Mutating a minibinder against UPF0102 protein BCL67_101168

The target is UPF0102 protein BCL67_101168 from Actinomycetes.

Target sequence: MRAKDVTGIVGEEIAAEYLSRQGHQVLERRWRGARGELDLITRDGAQLVAVEVKTRRGTGYGHPFEAITGPKLARLHRLLLEYCAAEHRMHDQRRVDVVAVVLSGSSAAHSAEHLIRGLEHLKDVG

Starting binder: QSSASDFARFFSGRFWRRLQAVAKLYARMPPDPDDDYSSSPPDPPNDDATRRLIDEIRRIFRRAA

The two are predicted to dock like this:
Amino acid sequence: MRAKDVTGIVGEEIAAEYLSRQGHQVLERRWRGARGELDLITRDGAQLVAVEVKTRRGTGYGHPFEAITGPKLARLHRLLLEYCAAEHRMHDQRRVDVVAVVLSGSSAAHSAEHLIRGLEHLKDVG
Amino acid sequence: QSSASDFARFFSGRFWRRLQAVAKLYARMPPDPDDDYSSSPPDPPNDDATRRLIDEIRRIFRRAA
Repeated sequence: MRAKDVTGIVGEEIAAEYLSRQGHQVLERRWRGARGELDLITRDGAQLVAVEVKTRRGTGYGHPFEAITGPKLARLHRLLLEYCAAEHRMHDQRRVDVVAVVLSGSSAAHSAEHLIRGLEHLKDVG
Repeated sequence: QSSASDFARFFSGRFWRRLQAVAKLYARMPPDPDDDYSSSPPDPPNDDATRRLIDEIRRIFRRAA
């Protein structure tokens, strides 16, 4: 296990709290389906949301995160549908969001003010 | 409207204090290849030490009040 695994966990917790403060109800973290895992599952009003959390480390303004590919998006929708079946939520509207988090390099992250360098929420990416 | 200070406003004071504690632990991680280290991948970290760090970070994020 490497430092980037820690970075991902920190990014996921930041994304979960951000979404909660935006009115989402966080239902699941790292929900495991038959052929993959969803980073977060939330409810936003009438919609059930699969949230892909993208986290990276940077020293300043980061490059744009790459858009989610069609095959990856289809996989996320399939996993969210699997969750709906397992939890008896087939009536909920479904969508996929991305939350992108940029964290400081480990040597520079002495406080919360220095830890988070970027946070972006892309709703309903397809 | 987003600004350079938006991040603190997105979080509760309690969560922000948890982030302060996590930042101190996060600063102790070995260098990331994307930092100023550029030439070769680092040796794999000790899985036990890294696992304990992750567990501690998760406890900080999930402890009550």

All structures, and the effect of every mutation, come from computational prediction rather than measurement.

1. The binder takes F to R at position 11 and Q to M at position 20. F11 lies against target I14, E17, Y18 and I116, while Q20 hydrogen-bonds to the backbone of target A112. Predicted affinity is far lower, and both mutations are dropped. The mutant cannot be placed reliably, but a charge probably suits that largely hydrophobic patch poorly.

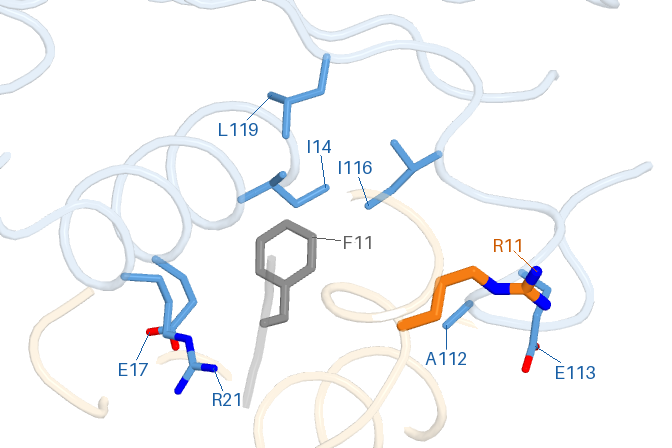
F to R at position 11, overlaid on the earlier pose near target I14, E17 and I116, with the old side chain gray, the new one orange and target residues blue. Here and below, any dashes link polar atoms that lie close in one sampled model; only those that persist from model to model count as bonds in the text.

2. This mutant combines F to Q at position 11, W to G at 16, D to P at 35 and T to F at 50. F11 covers the patch around target I14, W16 meets target A112 and E113, D35 grazes target R57, and T50 touches target M1. It underperforms in silico, and its placement is uncertain. Losing two interface rings and putting glycine in a helix are both plausible costs.

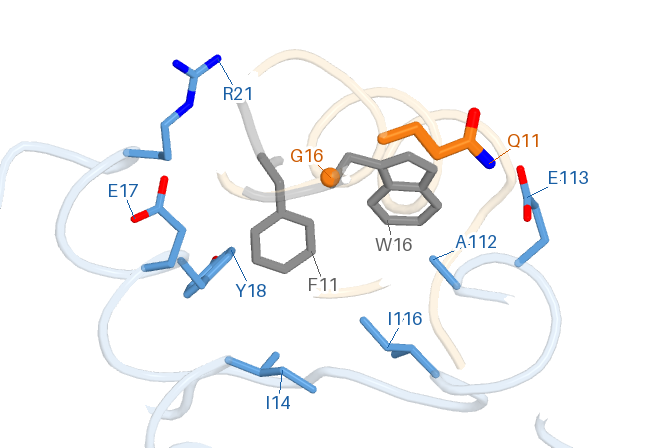
F to Q at position 11 and W to G at 16, overlaid on the earlier pose near target I14, Y18 and A112.

3. Q to M at position 20 returns with I to M at 54. Q20 bonds to target A112, and I54 rests on target M1, V6 and I9. Predicted affinity falls sharply, with no dependable structure to inspect. The mutation shared with mutant 1 makes position 20 a suspect, though neither mutant isolates it.

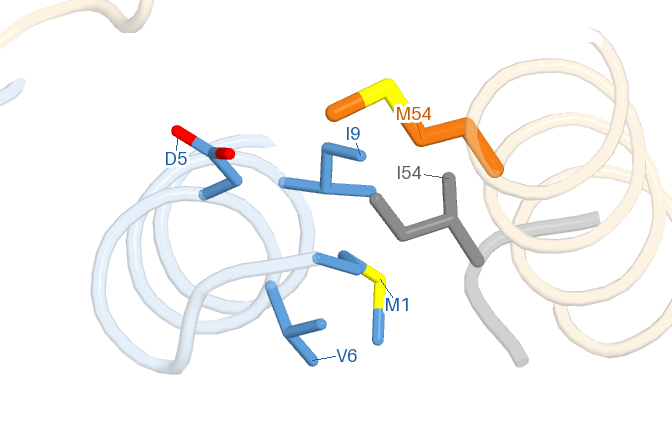
I to M at position 54, beside target M1, V6 and I9.

4. The mutations are D to H at position 47, T to Y at 50, I to V at 54 and F to V at 61. D47 and T50 sit by target M1, while I54 and F61 follow the target helix from V6 to E13. The mutant underperforms the starting design in silico. Y50 gains a bond to the backbone of target A3, but V54 no longer reaches target I9. The valines may fill this interface less well.

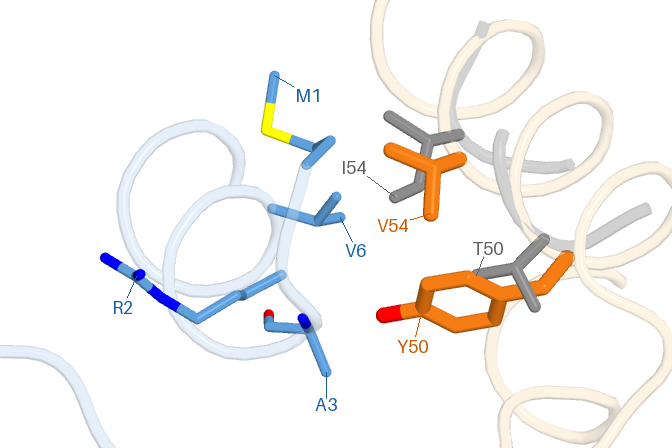
I to V at position 54 and T to Y at 50 near target M1, A3 and V6, with the old binder overlaid on the new pose.

5. Next come Q to D at position 20, which bonds to target A112, and D to W at 36, a loop position with no lasting contact. Predicted affinity is higher, making this the best design so far. D20 keeps the bond, and W36 settles among target K54, T55, R56, F65, A100 and V102. Burying a large ring there probably anchors the loop, although D20 may also contribute.

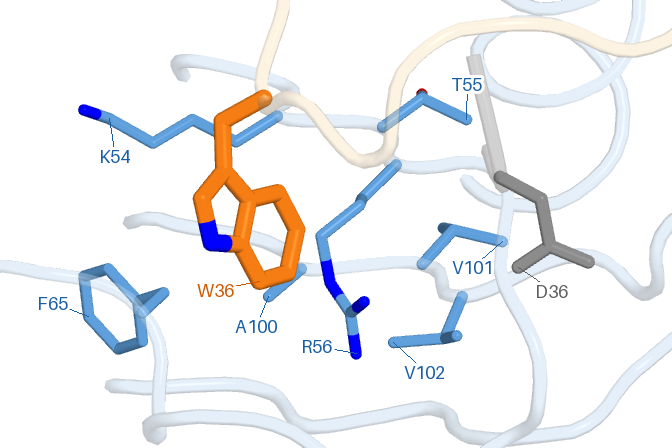
D to W at position 36 among target K54, R56, F65 and V102, with the old binder overlaid on the new pose.

6. This mutant adds W to V at position 16, M to I at 29, D to P at 32 and A to E at 49. W16 touches target A112 and E113, M29 touches target M1, A3, V6 and R57, D32 forms a salt bridge with that arginine, and A49 grazes target M1. It outperforms in silico, and all four are kept. The binder shifts, with P32 against target R57 and the I29 backbone bonded to it. Proline may stiffen the loop, but the contacts give no clear explanation.

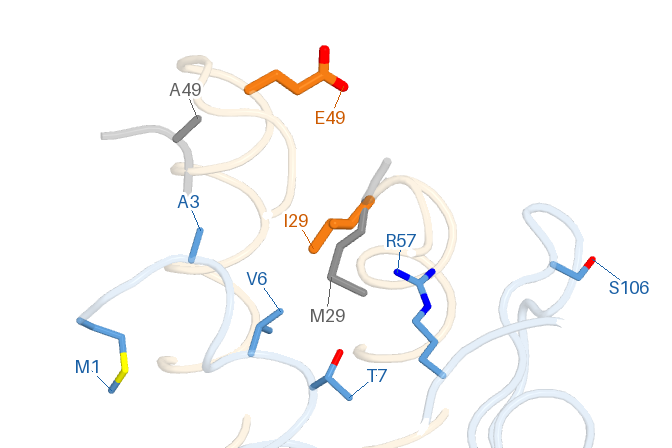
M to I at position 29 and A to E at 49, with target M1, V6 and R57.

7. The mutations are F to L at position 7, A to L at 8, Y to L at 26 and S to P at 39. F7 touches target A112, E113 and I116, the A8 backbone bonds to target R21, Y26 bonds to target T7 amid hydrophobic neighbours, and S39 has no steady partner. Predicted affinity rises, so all four carry forward. In a shifted pose, L8 takes over target A112 and E113, while L7 moves to target Y18, G118 and L119. L26 retains target V10 and L115, and P39 meets target G8, E12, D39 and V53. Wider nonpolar coverage may outweigh the tyrosine's lost contacts.

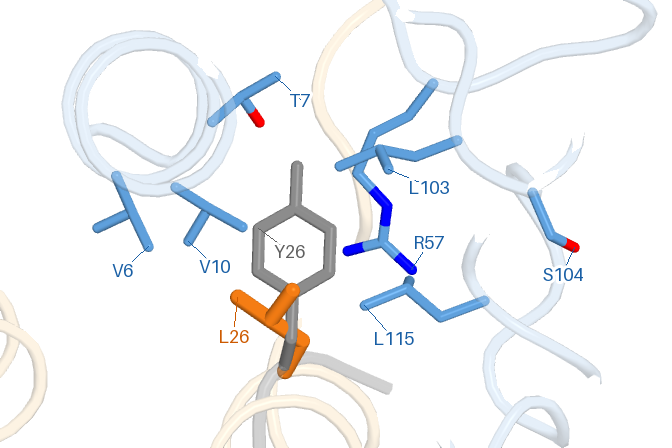
Y to L at position 26, near target T7, V10 and L115.

8. Here the binder takes D to R at position 6, F to L at 10, L to Y at 26 and D to P at 43. D6 has no steady partner, F10 touches target Y18, R21 and Q22, L26 touches target V10 and L115, and the D43 backbone bonds to target R2. Predicted affinity is lower, and the set is discarded. Y26 regains its bond to target T7, but the pose moves, P43 loses target R2, and L7 leaves target Y18 and L119. Local gains seem to be outweighed elsewhere.

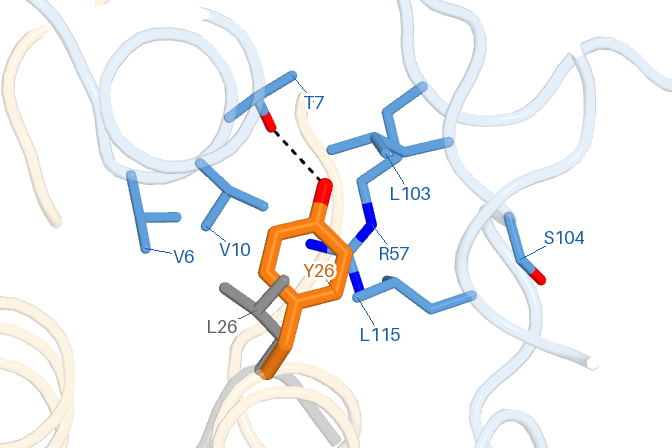
L to Y at position 26, near target T7, V10 and R57.

9. F to L at position 10 is paired with T to S at 50. F10 lies on target Y18, R21 and Q22, and T50 both touches and hydrogen-bonds to target R2. Predicted affinity is essentially unchanged, so mutant 7 stays the best design so far. L10 still reaches target Y18 and R21, and serine preserves the hydrogen bond, which may be why the smaller residues are tolerated.

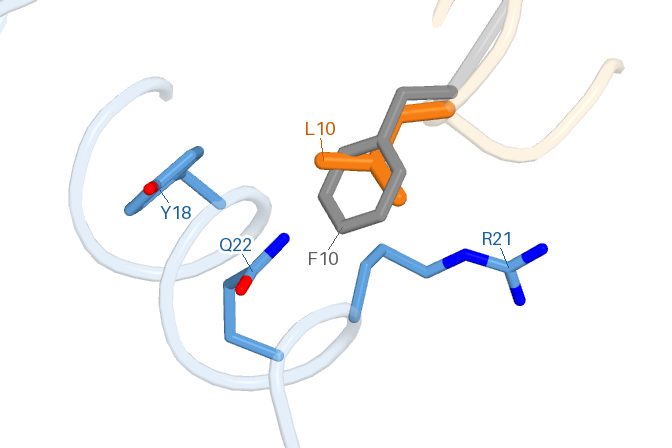
F to L at position 10, beside target Y18, R21 and Q22.

10. S to R at position 3, which has no lasting contact, accompanies T to S at 50, beside target R2. The pair underperforms in silico. R3 finds no partner, and binder S50, D43 and P44 all lose their bonds to target R2. Since mutant 9 tolerates S50, the new arginine or the combination is the likelier cause, by a route the contacts don't reveal.

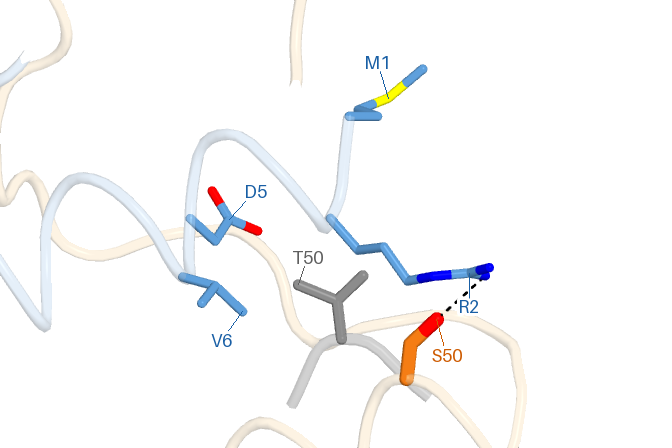
T to S at position 50, beside target M1 and R2.

11. This mutant has S to M at position 2, F to R at 15, A to L at 27 and D to Y at 43. F15 covers target E13, I14 and E17, while S2, A27 and D43 meet target L119, H110 and R2, respectively. Predicted affinity is much lower. The other three mutations add packing, but R15 trades the ring's contacts for a salt bridge to target E17, close to the like-charged target R21. Binder L19 also leaves target I14, so uncovering that isoleucine is a plausible cost.

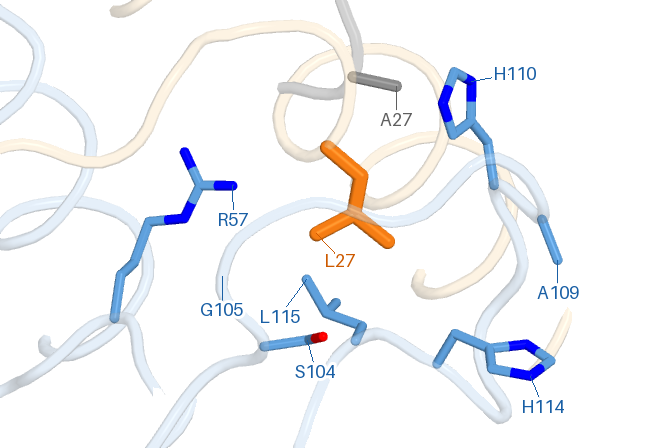
A to L at position 27, among target S104, H110, H114 and L115.

12. The mutations are Q to V at position 1, L to M at 7, P to Q at 31 and Y to L at 37. Q1 and L7 lie by target L119, P31 touches target R57 and G105, and Y37 touches target K4 while pairing backbones with target T55. The mutant underperforms badly in silico. Q31 gains a bond to target R57, but L37 disengages and F10 loses its packing as the binder shifts. Those losses probably outweigh the added bond.

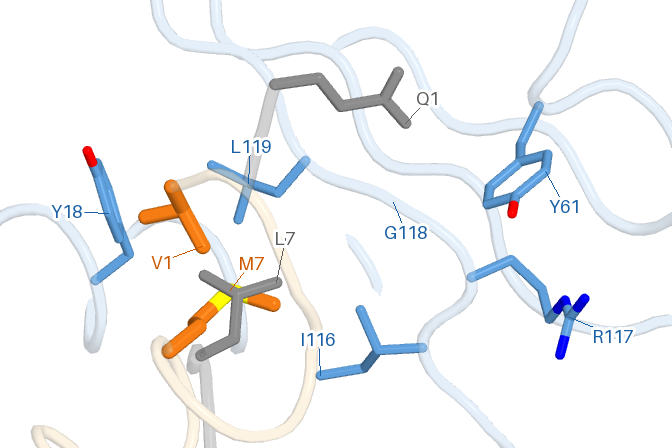
L to M at position 7 and Q to V at 1, near target Y18, I116 and L119.

13. Next are L to S at position 7, A to M at 23, L to I at 26 and P to F at 32. L7 touches target Y18, G118 and L119, A23 and L26 share target L115, and P32 meets target A3, K4 and R57. Predicted affinity drops steeply. S7 only grazes target L119, M23 leaves target H110 and S111, I26 leaves target V10 and L115, and F32 leaves target R57. Serine may be too small and methionine too bulky, but their effects cannot be separated.

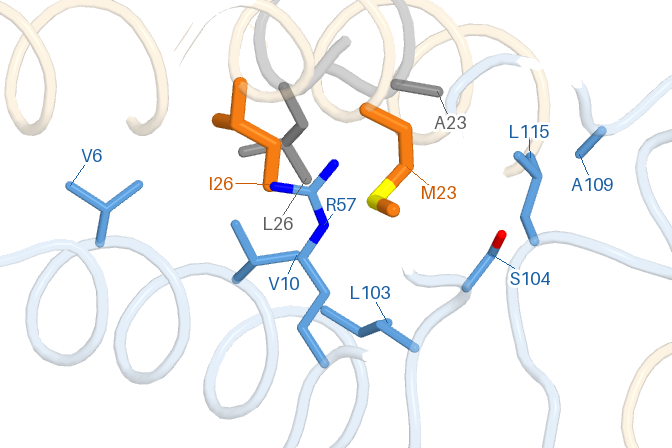
A to M at position 23 and L to I at 26, near target V6, V10, L103 and L115.

14. E to Y at position 49 comes with I to S at 57, replacing residues that touch target M1 and V10, respectively. In silico, the mutant underperforms. Y49 has no lasting contact, S57 only brushes target V6 and I9, and binder L26 also slips off target V10. That valine likely needs hydrophobic cover that serine cannot supply.

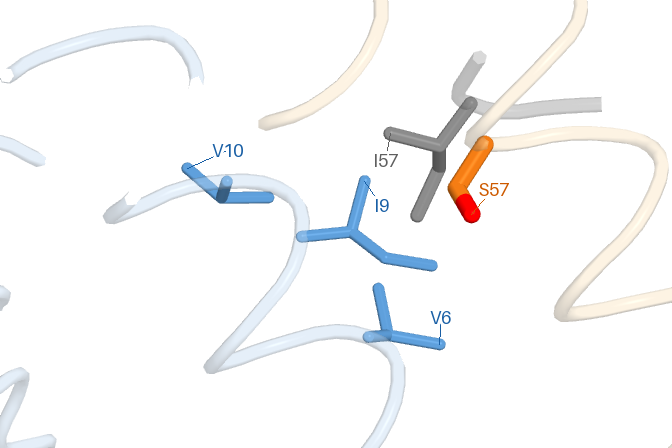
I to S at position 57, near target V6, I9 and V10.

15. The binder takes F to I at position 11, F to R at 15, A to Q at 27 and P to M at 31. Both phenylalanines cover target I14 and E17, A27 touches target H110, and P31 touches target R57 and G105. Predicted affinity is far lower. Q27 adds hydrogen bonds and M31 keeps the proline's partners, but I11 hardly reaches the target, and R15 again pairs with target E17 close to target R21. As in mutant 11, a salt bridge seems a poor substitute for aromatic packing.

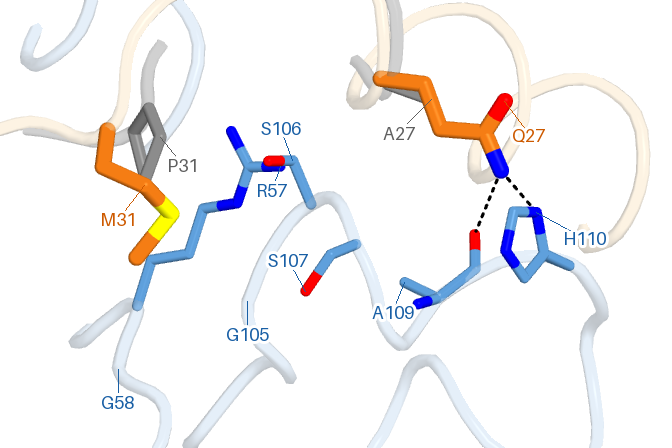
P to M at position 31 and A to Q at 27, near target R57, G105, A109 and H110.

16. This mutant carries F to D at position 15, D to S at 34, S to L at 38 and T to N at 50. F15 covers target E13, I14 and E17, D34 forms a salt bridge with target R56, S38 grazes target G8 and V53, and T50 bonds to target R2. It underperforms in silico by a wide margin and yields no trustworthy pose. Repulsion between D15 and the target glutamates could contribute, as could losing the salt bridge.

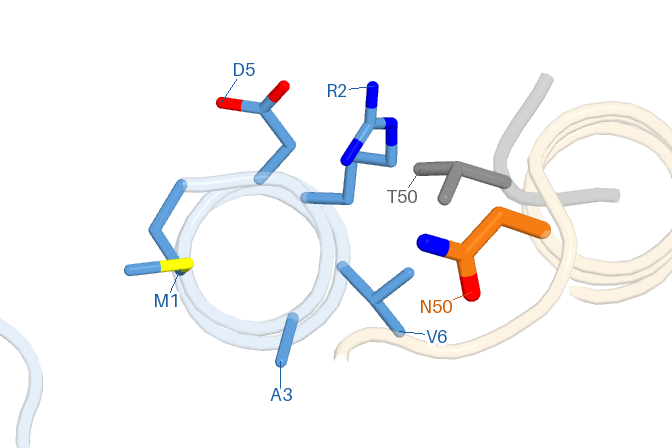
T to N at position 50, near target M1, R2 and D5.

17. W to D at position 36 is paired with D to N at 43. W36 occupies the site around target F65, A100 and V102, and the D43 backbone bonds to target R2. Predicted affinity is lower. The binder shifts, and neither new residue holds a contact. Together with mutant 5, this supports tryptophan as a loop anchor, though both comparisons include a second mutation.

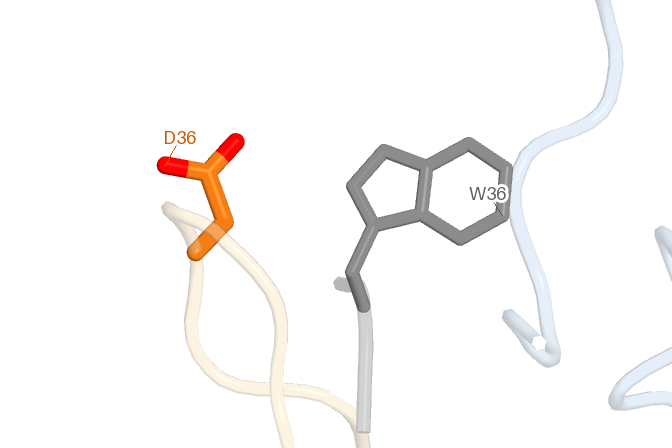
W to D at position 36, with the old binder overlaid on the new pose and no target residue near enough to draw.

18. The mutations are L to F at position 19 and P to D at 44. L19 sits among target I14, A112, L115 and I116, and the P44 backbone bonds to target R2. The mutant underperforms in silico. F19 keeps the same partners, but binder F11 loses target I14, binder F15 loses target E13, and D44 loses the backbone bond. The larger ring may crowd its neighbours, and the loop may loosen without proline.

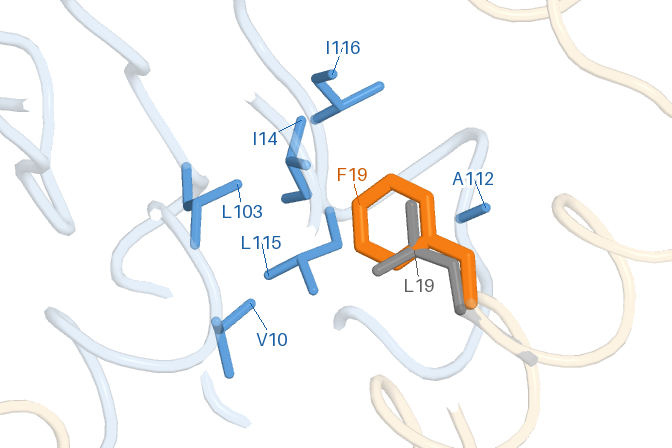
L to F at position 19, among target I14, A112, L115 and I116.

19. This mutant combines S to Y at position 2, F to V at 11, W to D at 36 and S to Y at 40. S2 pairs backbones with target L119, F11 and W36 fill their sites at target I14 and F65, and S40 bonds to target E37. Predicted affinity declines. In a shifted pose, Y2 gains target Y18, but V11 retains only target E17, and D36 and Y40 disengage. The new tyrosines apparently cannot replace the two lost rings.

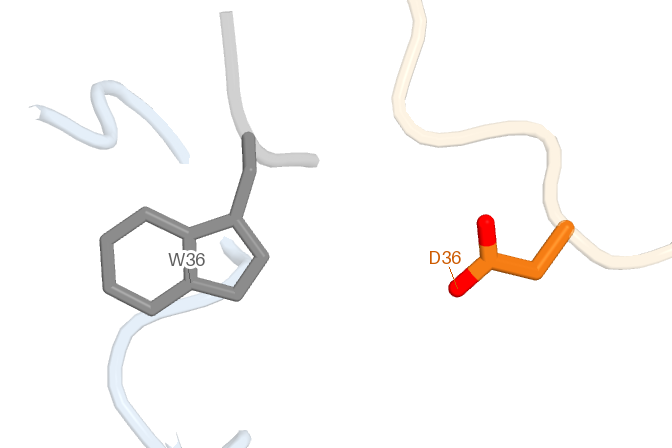
W to D at position 36, shown with the old binder laid onto the new pose and no target residue within drawing range.

The best design overall is mutant 7, which accumulates the mutations of mutants 5, 6 and 7. Its modelled interface is confident, and its predicted affinity is far higher than the starting binder's.

Final binder: QSSASDLLRFFSGRFVRRLDAVAKLLARIPPPPDDWYSPSPPDPPNDDETRRLIDEIRRIFRRAA

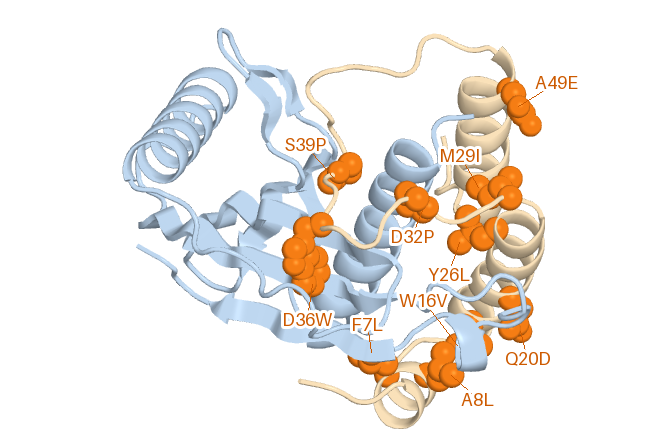
The final complex, with the target pale blue, the binder pale orange and side chains that differ from the start as orange spheres.

Since every mutant changes several residues, preferences at single positions are inferences. The predictions favor hydrophobic cover over target I14, Y18, L115 and I116, using phenylalanines at binder positions 11 and 15, leucines at 7, 19 and 26, and a small residue at 23. Binder L8 extends this surface, and position 10 appears to accept F or L. Binder I54 and I57 supply the aliphatic bulk that suits target V6, I9 and V10.

In the binder's long loop, the predictions favor tryptophan at 36 against target F65 and V102, an acid at 34 beside target R56, tyrosine at 37, and prolines at 31, 32, 39 and 44. They also favor keeping the hydrogen bonds from positions 43, 44 and 50 to target R2. They disfavor charge at 11, 15 or 36, smaller side chains at 11, serine at 7 or 57, and extra bulk or polar bonds that come at the expense of existing hydrophobic packing.